# A nanobody against a heme-binding protein from Pseudomonadota

A methionine on a helix of the target, a heme-binding protein from Pseudomonadota, is the most distinctive residue of the site considered here. Its flexible, nonpolar side chain lies among residues from the framework and third complementarity-determining region (CDR3) of the binder, a 117-residue nanobody. Every structure below is computed rather than measured, as is every gain, loss or lack of change in binding.

Target sequence: MKTRFALTLADARHVAATAEAEAAKNGWSVVIAIVDEGGHLVLLQRIDGTQPASAEIATQKARTAALFKRPSKALEDIVAGGRVAMLSLPGITAVEGGLPLVYRGDIVGAIGVSGVQSFQDGIVAKAGADSLDDGQS

Starting nanobody: EVQLVESGGGLVQPGRSLTLSCAASGFTVSEYFMGWYRQAPGKQRELVAAIIRDVLMYADSVKGRFTISRDNAKNSIYLQMNSLRPEDTALYYCAALDLEDLYKEYWGQGTQVTVSS

Predicted starting complex, target first:
């Protein structure tokens, strides 16, 4: 069996706090979801004022990024190009705002963000995901 | 060459069970998105069940009745269909999506399931 890094709740809190700070800097109200490497929810944080529908959407974006091991935007681009019909799956959202969480080459989970425009969701998600990069620390 | 061959369809009475099989060649089923889709006459093809990595997904209409499984040694996936209803009557397709190239999707020819008194 292989040893892998696994996301802890403390790691999820750090990622979510960093993403929240980026959202606050821009005045955006969002939901931030963190899932583990299997796409299971670890942390859900709804910033006050965010529409309730964003909770499920953020979770689905995170799950999509975890299951496909790539940004949910990459799937959005494929679907927008009229390609794979199989990507229309229950609980999967091929819309920008989901990113894998990577630590020392391991995908340990994913972040999903929803509440503003999808590209703005993506900016918040990237800030959170980058907080796990320890390359210069 | 990628091939998907479905089997196990047939005519059954309501409330009975069937097991569909899909044998794959040209790729390893554990490395692909694998799914069962169905199409009734005059309707759009719809997802029934899928497996990606170790995560199972089901259409709401079949949850609790159908089970997808994977046998890596036989390079096959299965659909166990219990408590069959007339509305489950359709042509059932095995489908595969290359997780390293999401533009490559493959379909079997389908196996007919008919649920009738």

Numbering is sequential along each chain and follows no antibody scheme. At the start, the target's methionine, Met86, meets binder residues Phe33, Tyr37, Ala95, Leu97, Glu105 and Trp107. The binder's CDR2 lies against target Leu67 and Phe68, while its Leu99 and Leu102 reach target Phe68 and Arg70. Each variant is compared with the baseline, the best design up to that point.

## Threonine in place of Val55

When threonine is put in place of Val55, contact with the target is predicted to weaken sharply. The valine, in CDR2, rests against target Leu67, whereas the variant has no reliable placement on the target. Threonine keeps the branched shape but trades a methyl for a hydroxyl, so small a change that the contacts hardly explain the size of the loss. Valine stays.

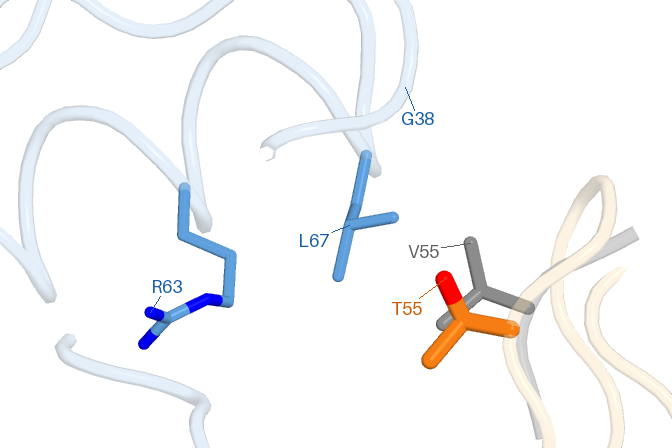
Threonine (orange) in place of Val55 (gray), with target Gly38, Arg63 and Leu67 in blue. Each close-up shows one of several predicted models, with close polar atoms joined by dashes; the discussion ignores those that don't recur across predictions.

## Arginine in place of Ile52

Bearing arginine in place of Ile52, the binder is expected to bind far less strongly. This CDR2 isoleucine lies against target Leu67 and Phe68, and with arginine no convincing complex emerges. A long, charged side chain probably suits that nonpolar pair poorly, and the mutation is discarded.

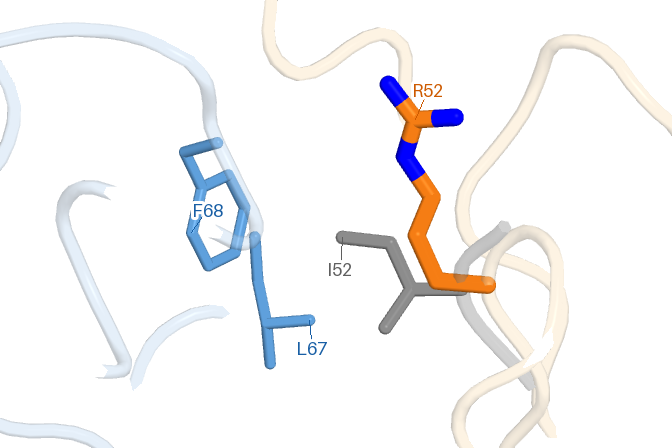
Arginine in place of Ile52, overlaid on the baseline pose beside target Leu67 and Phe68.

## Leucine in place of Tyr103 and arginine in place of Glu105

With leucine in place of Tyr103 and arginine in place of Glu105, modelled binding worsens greatly. In the baseline these CDR3 residues meet the target at Ile78 and Arg83, and at Met86, respectively. The variant's contacts are uncertain. Reversing a charge near target Arg83 may be unfavorable, but the effects cannot be separated, and neither mutation is kept.

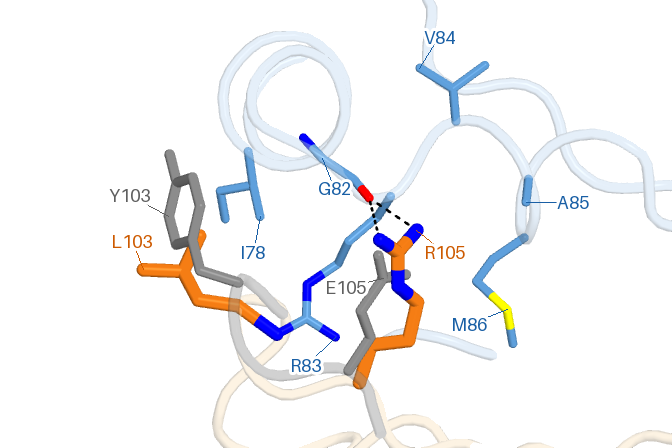
Leucine in place of Tyr103 and arginine in place of Glu105, with target Ile78, Arg83 and Met86.

## Tyrosine in place of Arg53 and phenylalanine in place of Leu97

With tyrosine in place of Arg53 and phenylalanine in place of Leu97, the interaction is expected to weaken. Binder Arg53 hydrogen-bonds to the backbone of target Leu67 and lies along target Lys69 despite their like charges, while binder Leu97 touches Met86. The variant cannot be placed with confidence. Either loss of the hydrogen bond or crowding by the new rings could be responsible, and the baseline stands.

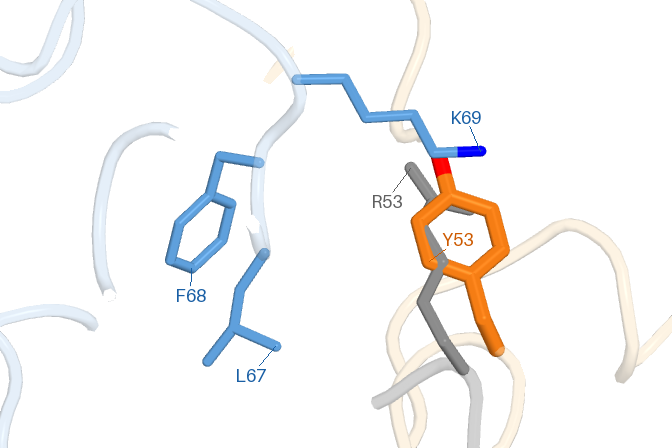
Tyrosine in place of Arg53, with target Leu67, Phe68 and Lys69.

## Arginine in place of Lys104

Bearing arginine in place of Lys104, the binder is predicted to bind with about the same strength. The CDR3 lysine has no lasting contact with the target, and the arginine only grazes target Arg83. Exchanging positive residues at the margin of the interface apparently matters little, and lysine remains.

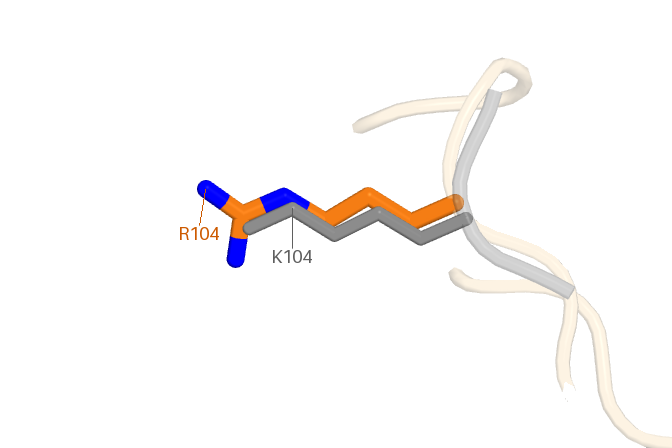
Arginine in place of Lys104, with no target residue near enough to be drawn.

## Phenylalanine in place of Glu100 and alanine in place of Glu105

With phenylalanine in place of Glu100 and alanine in place of Glu105, computed binding worsens markedly. Binder Glu100 brushes target Arg70 and Glu105 rests on target Met86, but the variant has no well-defined position. Removing both CDR3 carboxylates may forfeit attraction to a site bordered by arginines, and alanine offers the methionine less surface. Both glutamates stay.

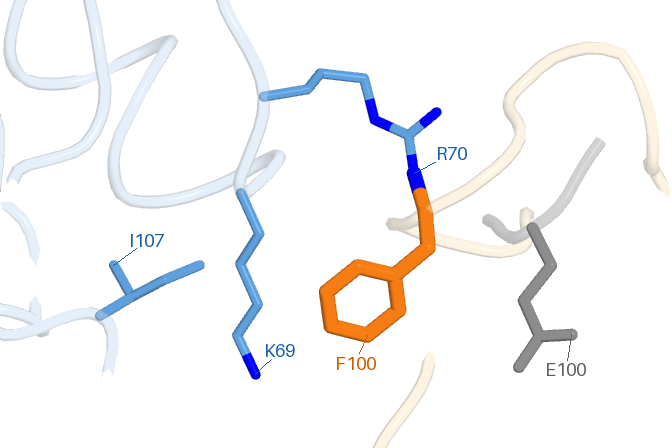
Phenylalanine in place of Glu100, with target Lys69, Arg70 and Ile107.

## Isoleucine in place of Val55 and lysine in place of Tyr58

When isoleucine is put in place of Val55 and lysine in place of Tyr58, contact with the target is predicted to weaken. In the baseline's CDR2, the valine meets target Leu67 and the tyrosine just reaches target Pro90. No dependable pose shows what their replacements do, so the cost could lie in the added bulk, the added charge or both. The pair is dropped.

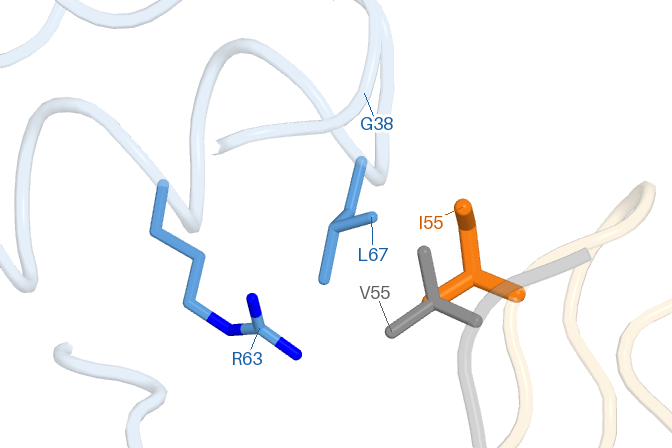
Isoleucine in place of Val55, with target Gly38, Arg63 and Leu67.

## Tryptophan in place of Leu99 and tyrosine in place of Glu105

Carrying tryptophan in place of Leu99 and tyrosine in place of Glu105, the binder is expected to bind much less strongly. Binder Leu99 sits against target Phe68 and hydrogen-bonds through its backbone to target Arg70, while Glu105 adjoins target Met86. Large rings may fit poorly at either CDR3 position, although the modelled complex is too uncertain to show this. The baseline is unchanged.

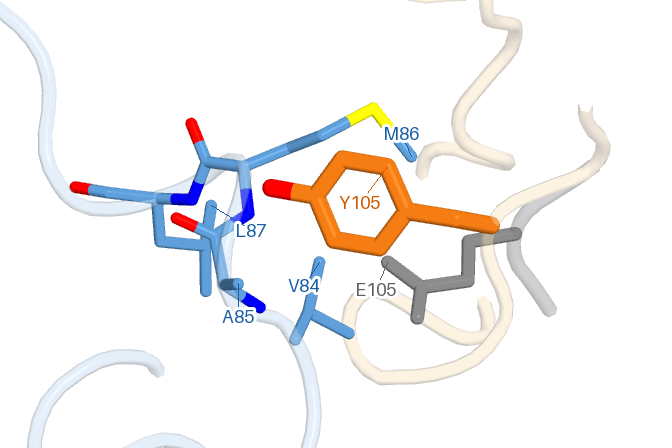
Tyrosine in place of Glu105, overlaid on the baseline pose with target Val84, Ala85, Met86 and Leu87.

## Proline in place of Leu56 and aspartate in place of Tyr103

With proline in place of Leu56 and aspartate in place of Tyr103, predicted binding roughly holds. Neither residue at CDR2 position 56 engages the target consistently. At 103, the tyrosine's contacts with target Ile78 and Arg83 give way to a hydrogen bond from the binder's backbone to Arg83. The ring thus appears dispensable, but the variant offers no clear gain and is not adopted.

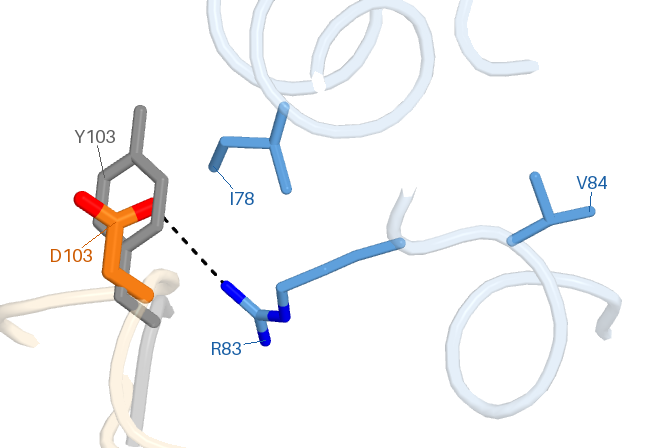
Aspartate in place of Tyr103, with target Ile78, Arg83 and Val84.

## Lysines in place of Glu105 and Tyr106

When lysines are put in place of Glu105 and Tyr106, the interaction is expected to weaken severely. Both original CDR3 residues touch target Met86, the tyrosine only lightly, and the variant finds no clear binding arrangement. Added positive charge is plausibly unwelcome beside a nonpolar methionine with target Arg83 nearby. Neither lysine is retained.

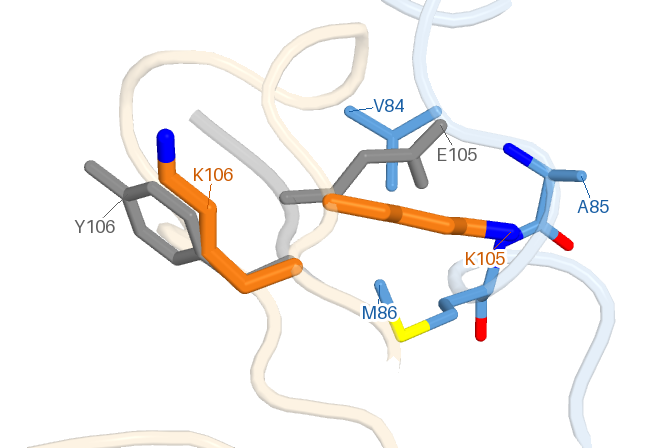
Lysines in place of Glu105 and Tyr106, overlaid on the baseline pose with target Val84, Ala85 and Met86.

## Valine in place of Arg53

Bearing valine in place of Arg53, the binder is predicted to bind less strongly. Valine removes the positive charge beside target Lys69, but its side chain cannot hydrogen-bond to the backbone of target Leu67, and the pose becomes uncertain. Relief of repulsion seems insufficient by itself, and arginine stays.

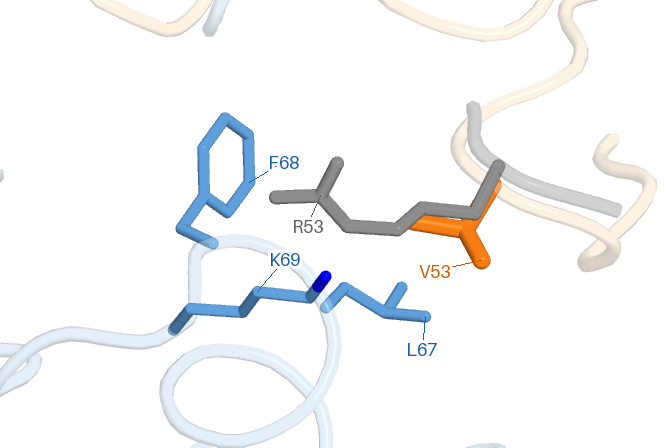
Valine in place of Arg53, with target Leu67, Phe68 and Lys69.

## Tryptophan in place of Glu105

With tryptophan in place of Glu105, modelled binding worsens greatly. The glutamate lies against target Met86, while no contacts can be reliably assigned to the tryptophan. Because this mutation is made alone, it shows that position 105 is itself sensitive, presumably to extra bulk or to loss of the carboxylate. The starting design remains the baseline.

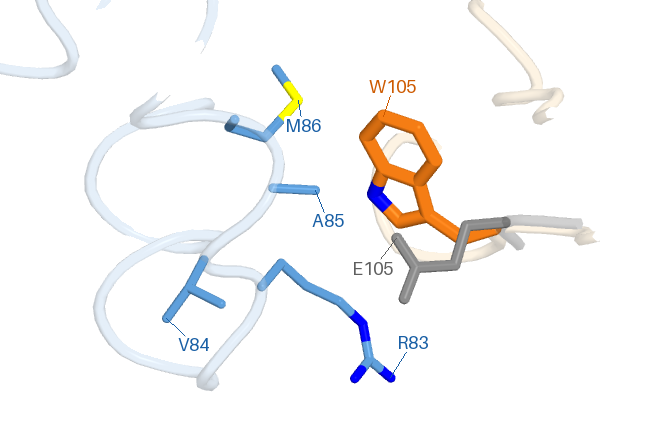
Tryptophan in place of Glu105, with target Arg83, Val84, Ala85 and Met86.

## Aspartate in place of Glu31 and threonine in place of Tyr103

When aspartate is put in place of Glu31 and threonine in place of Tyr103, contact with the target is predicted to strengthen. Position 31, in CDR1, makes no persistent contact before or after. Where the tyrosine leans on target Ile78 and Arg83, threonine only skims Ile78 and Val84, and binder Leu97 gains contact with target Leu87. The smaller residue may let CDR3 settle more favorably, though neither mutation is tested alone. Both enter the baseline.

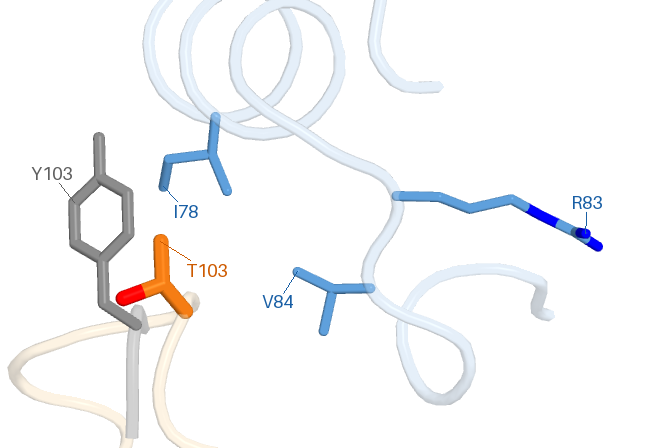
Threonine in place of Tyr103, with target Ile78, Arg83 and Val84.

## Leucine in place of Phe33 and glycine in place of Arg53

Carrying leucine in place of Phe33 and glycine in place of Arg53, the binder is expected to bind more strongly. The CDR1 leucine preserves the phenylalanine's contacts with target Phe68, Met86 and Leu89. In this baseline Arg53 sits close to the like charges of target Lys69 and Arg70, whereas glycine makes no sustained contact. Elsewhere, binder Tyr37 loses a hydrogen bond to the Met86 backbone, and binder Trp107 ceases to rest on that residue.

Reduced repulsion may contribute, but valine also removes the charge and fares worse in the starting design. Glycine's backbone freedom, the leucine or the altered background may therefore matter too. Both mutations are carried forward.

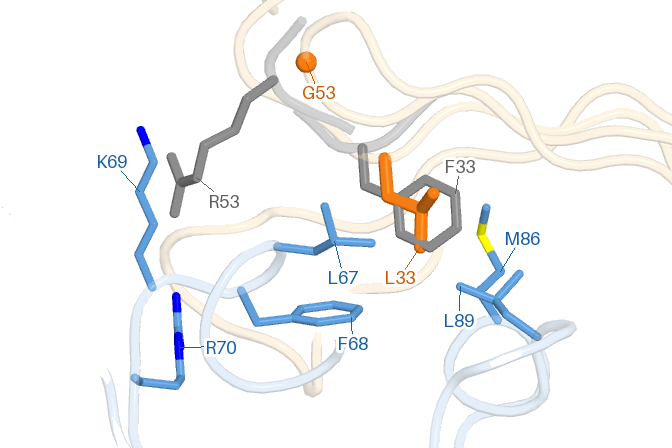
Leucine in place of Phe33 and glycine in place of Arg53, with target Leu67, Phe68, Lys69, Arg70, Met86 and Leu89.

## Threonine in place of Val55

With threonine in place of Val55 in the current baseline, computed binding improves. Threonine lies against target Leu67 just as valine does, so the contacts do not explain the gain. The same mutation is strongly unfavorable in the starting design, which suggests dependence on the intervening changes, perhaps the nearby Gly53. Threonine is kept.

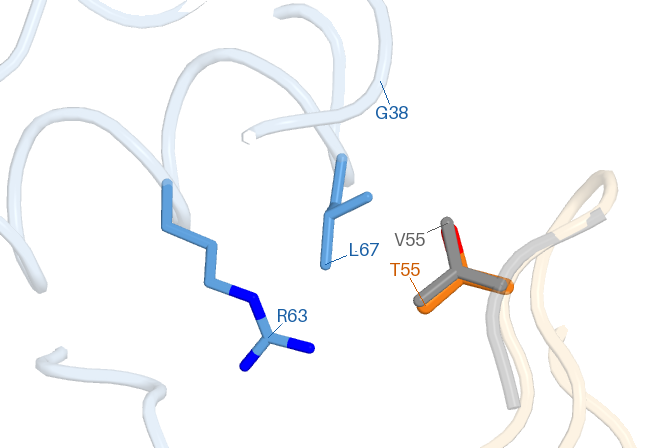
Threonine in place of Val55, with target Gly38, Arg63 and Leu67.

## Isoleucines in place of Ala95 and Ala96

When isoleucines are put in place of Ala95 and Ala96, contact with the target is predicted to weaken sharply. At the base of CDR3, Ala95 abuts target Met86 and Ala96 touches it lightly. The variant yields no trustworthy pose. The larger, branched side chains may crowd the methionine or disturb the nanobody's own packing, and both alanines stay.

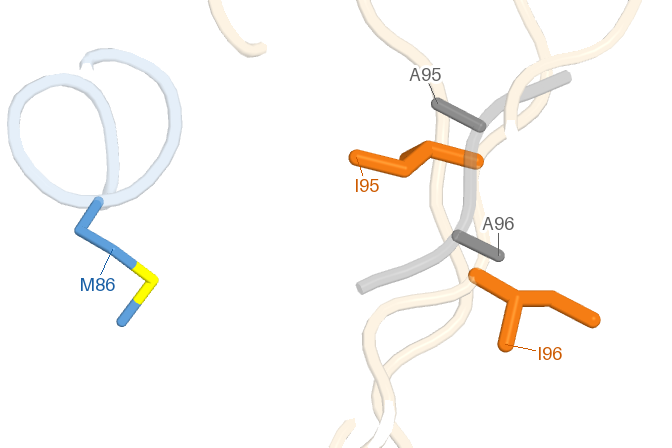
Isoleucines in place of Ala95 and Ala96, with target Met86.

## The resulting design and what the predictions favor

The best design has aspartate in place of Glu31, leucine in place of Phe33, glycine in place of Arg53, and threonines in place of Val55 and Tyr103. Its predicted binding is far better than that of the start, and its interface is modelled with moderate confidence.

Final nanobody: EVQLVESGGGLVQPGRSLTLSCAASGFTVSDYLMGWYRQAPGKQRELVAAIIGDTLMYADSVKGRFTISRDNAKNSIYLQMNSLRPEDTALYYCAALDLEDLTKEYWGQGTQVTVSS

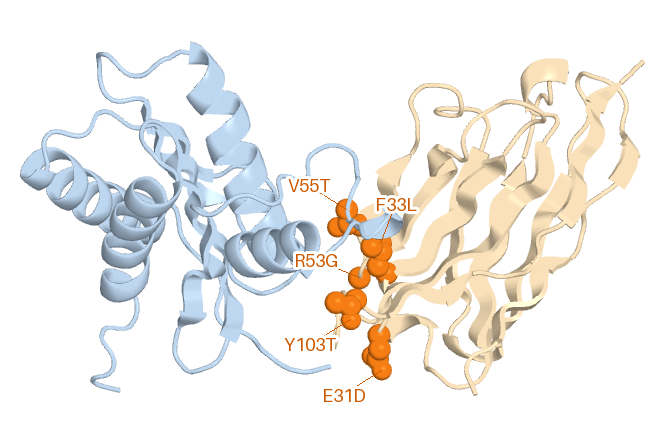
The final complex, with the target in pale blue, the binder in pale orange and side chains that differ from the start as orange spheres.

The predictions favor a largely nonpolar surround for target Met86, supplied by binder Leu33, Tyr37, Ala95 and Leu97. Binder Glu105 completes it, and in the final model hydrogen-bonds to the backbone of target Ala85 and Met86, which may explain why every variant replacing it fares far worse. Aliphatic binder side chains cover the neighboring surface: Ile52, Leu99 and Leu102 meet target Phe68, with Leu102 extending to target Leu75 and Ile78. Binder Leu47 and Met57 cover target Leu89.

At the margins, the favored design has small residues, with glycine at 53 and threonine at 55 and 103, although the evidence for each depends on accompanying mutations. The predictions argue against arginine at 52 and tryptophan at 105 and, less directly, against added bulk at 95 to 97 and 99 or positive charge at 105 and 106. They favor nonpolar side chains of moderate size against the target's Phe68 and Met86, with alanine at binder position 95 and glutamate at 105.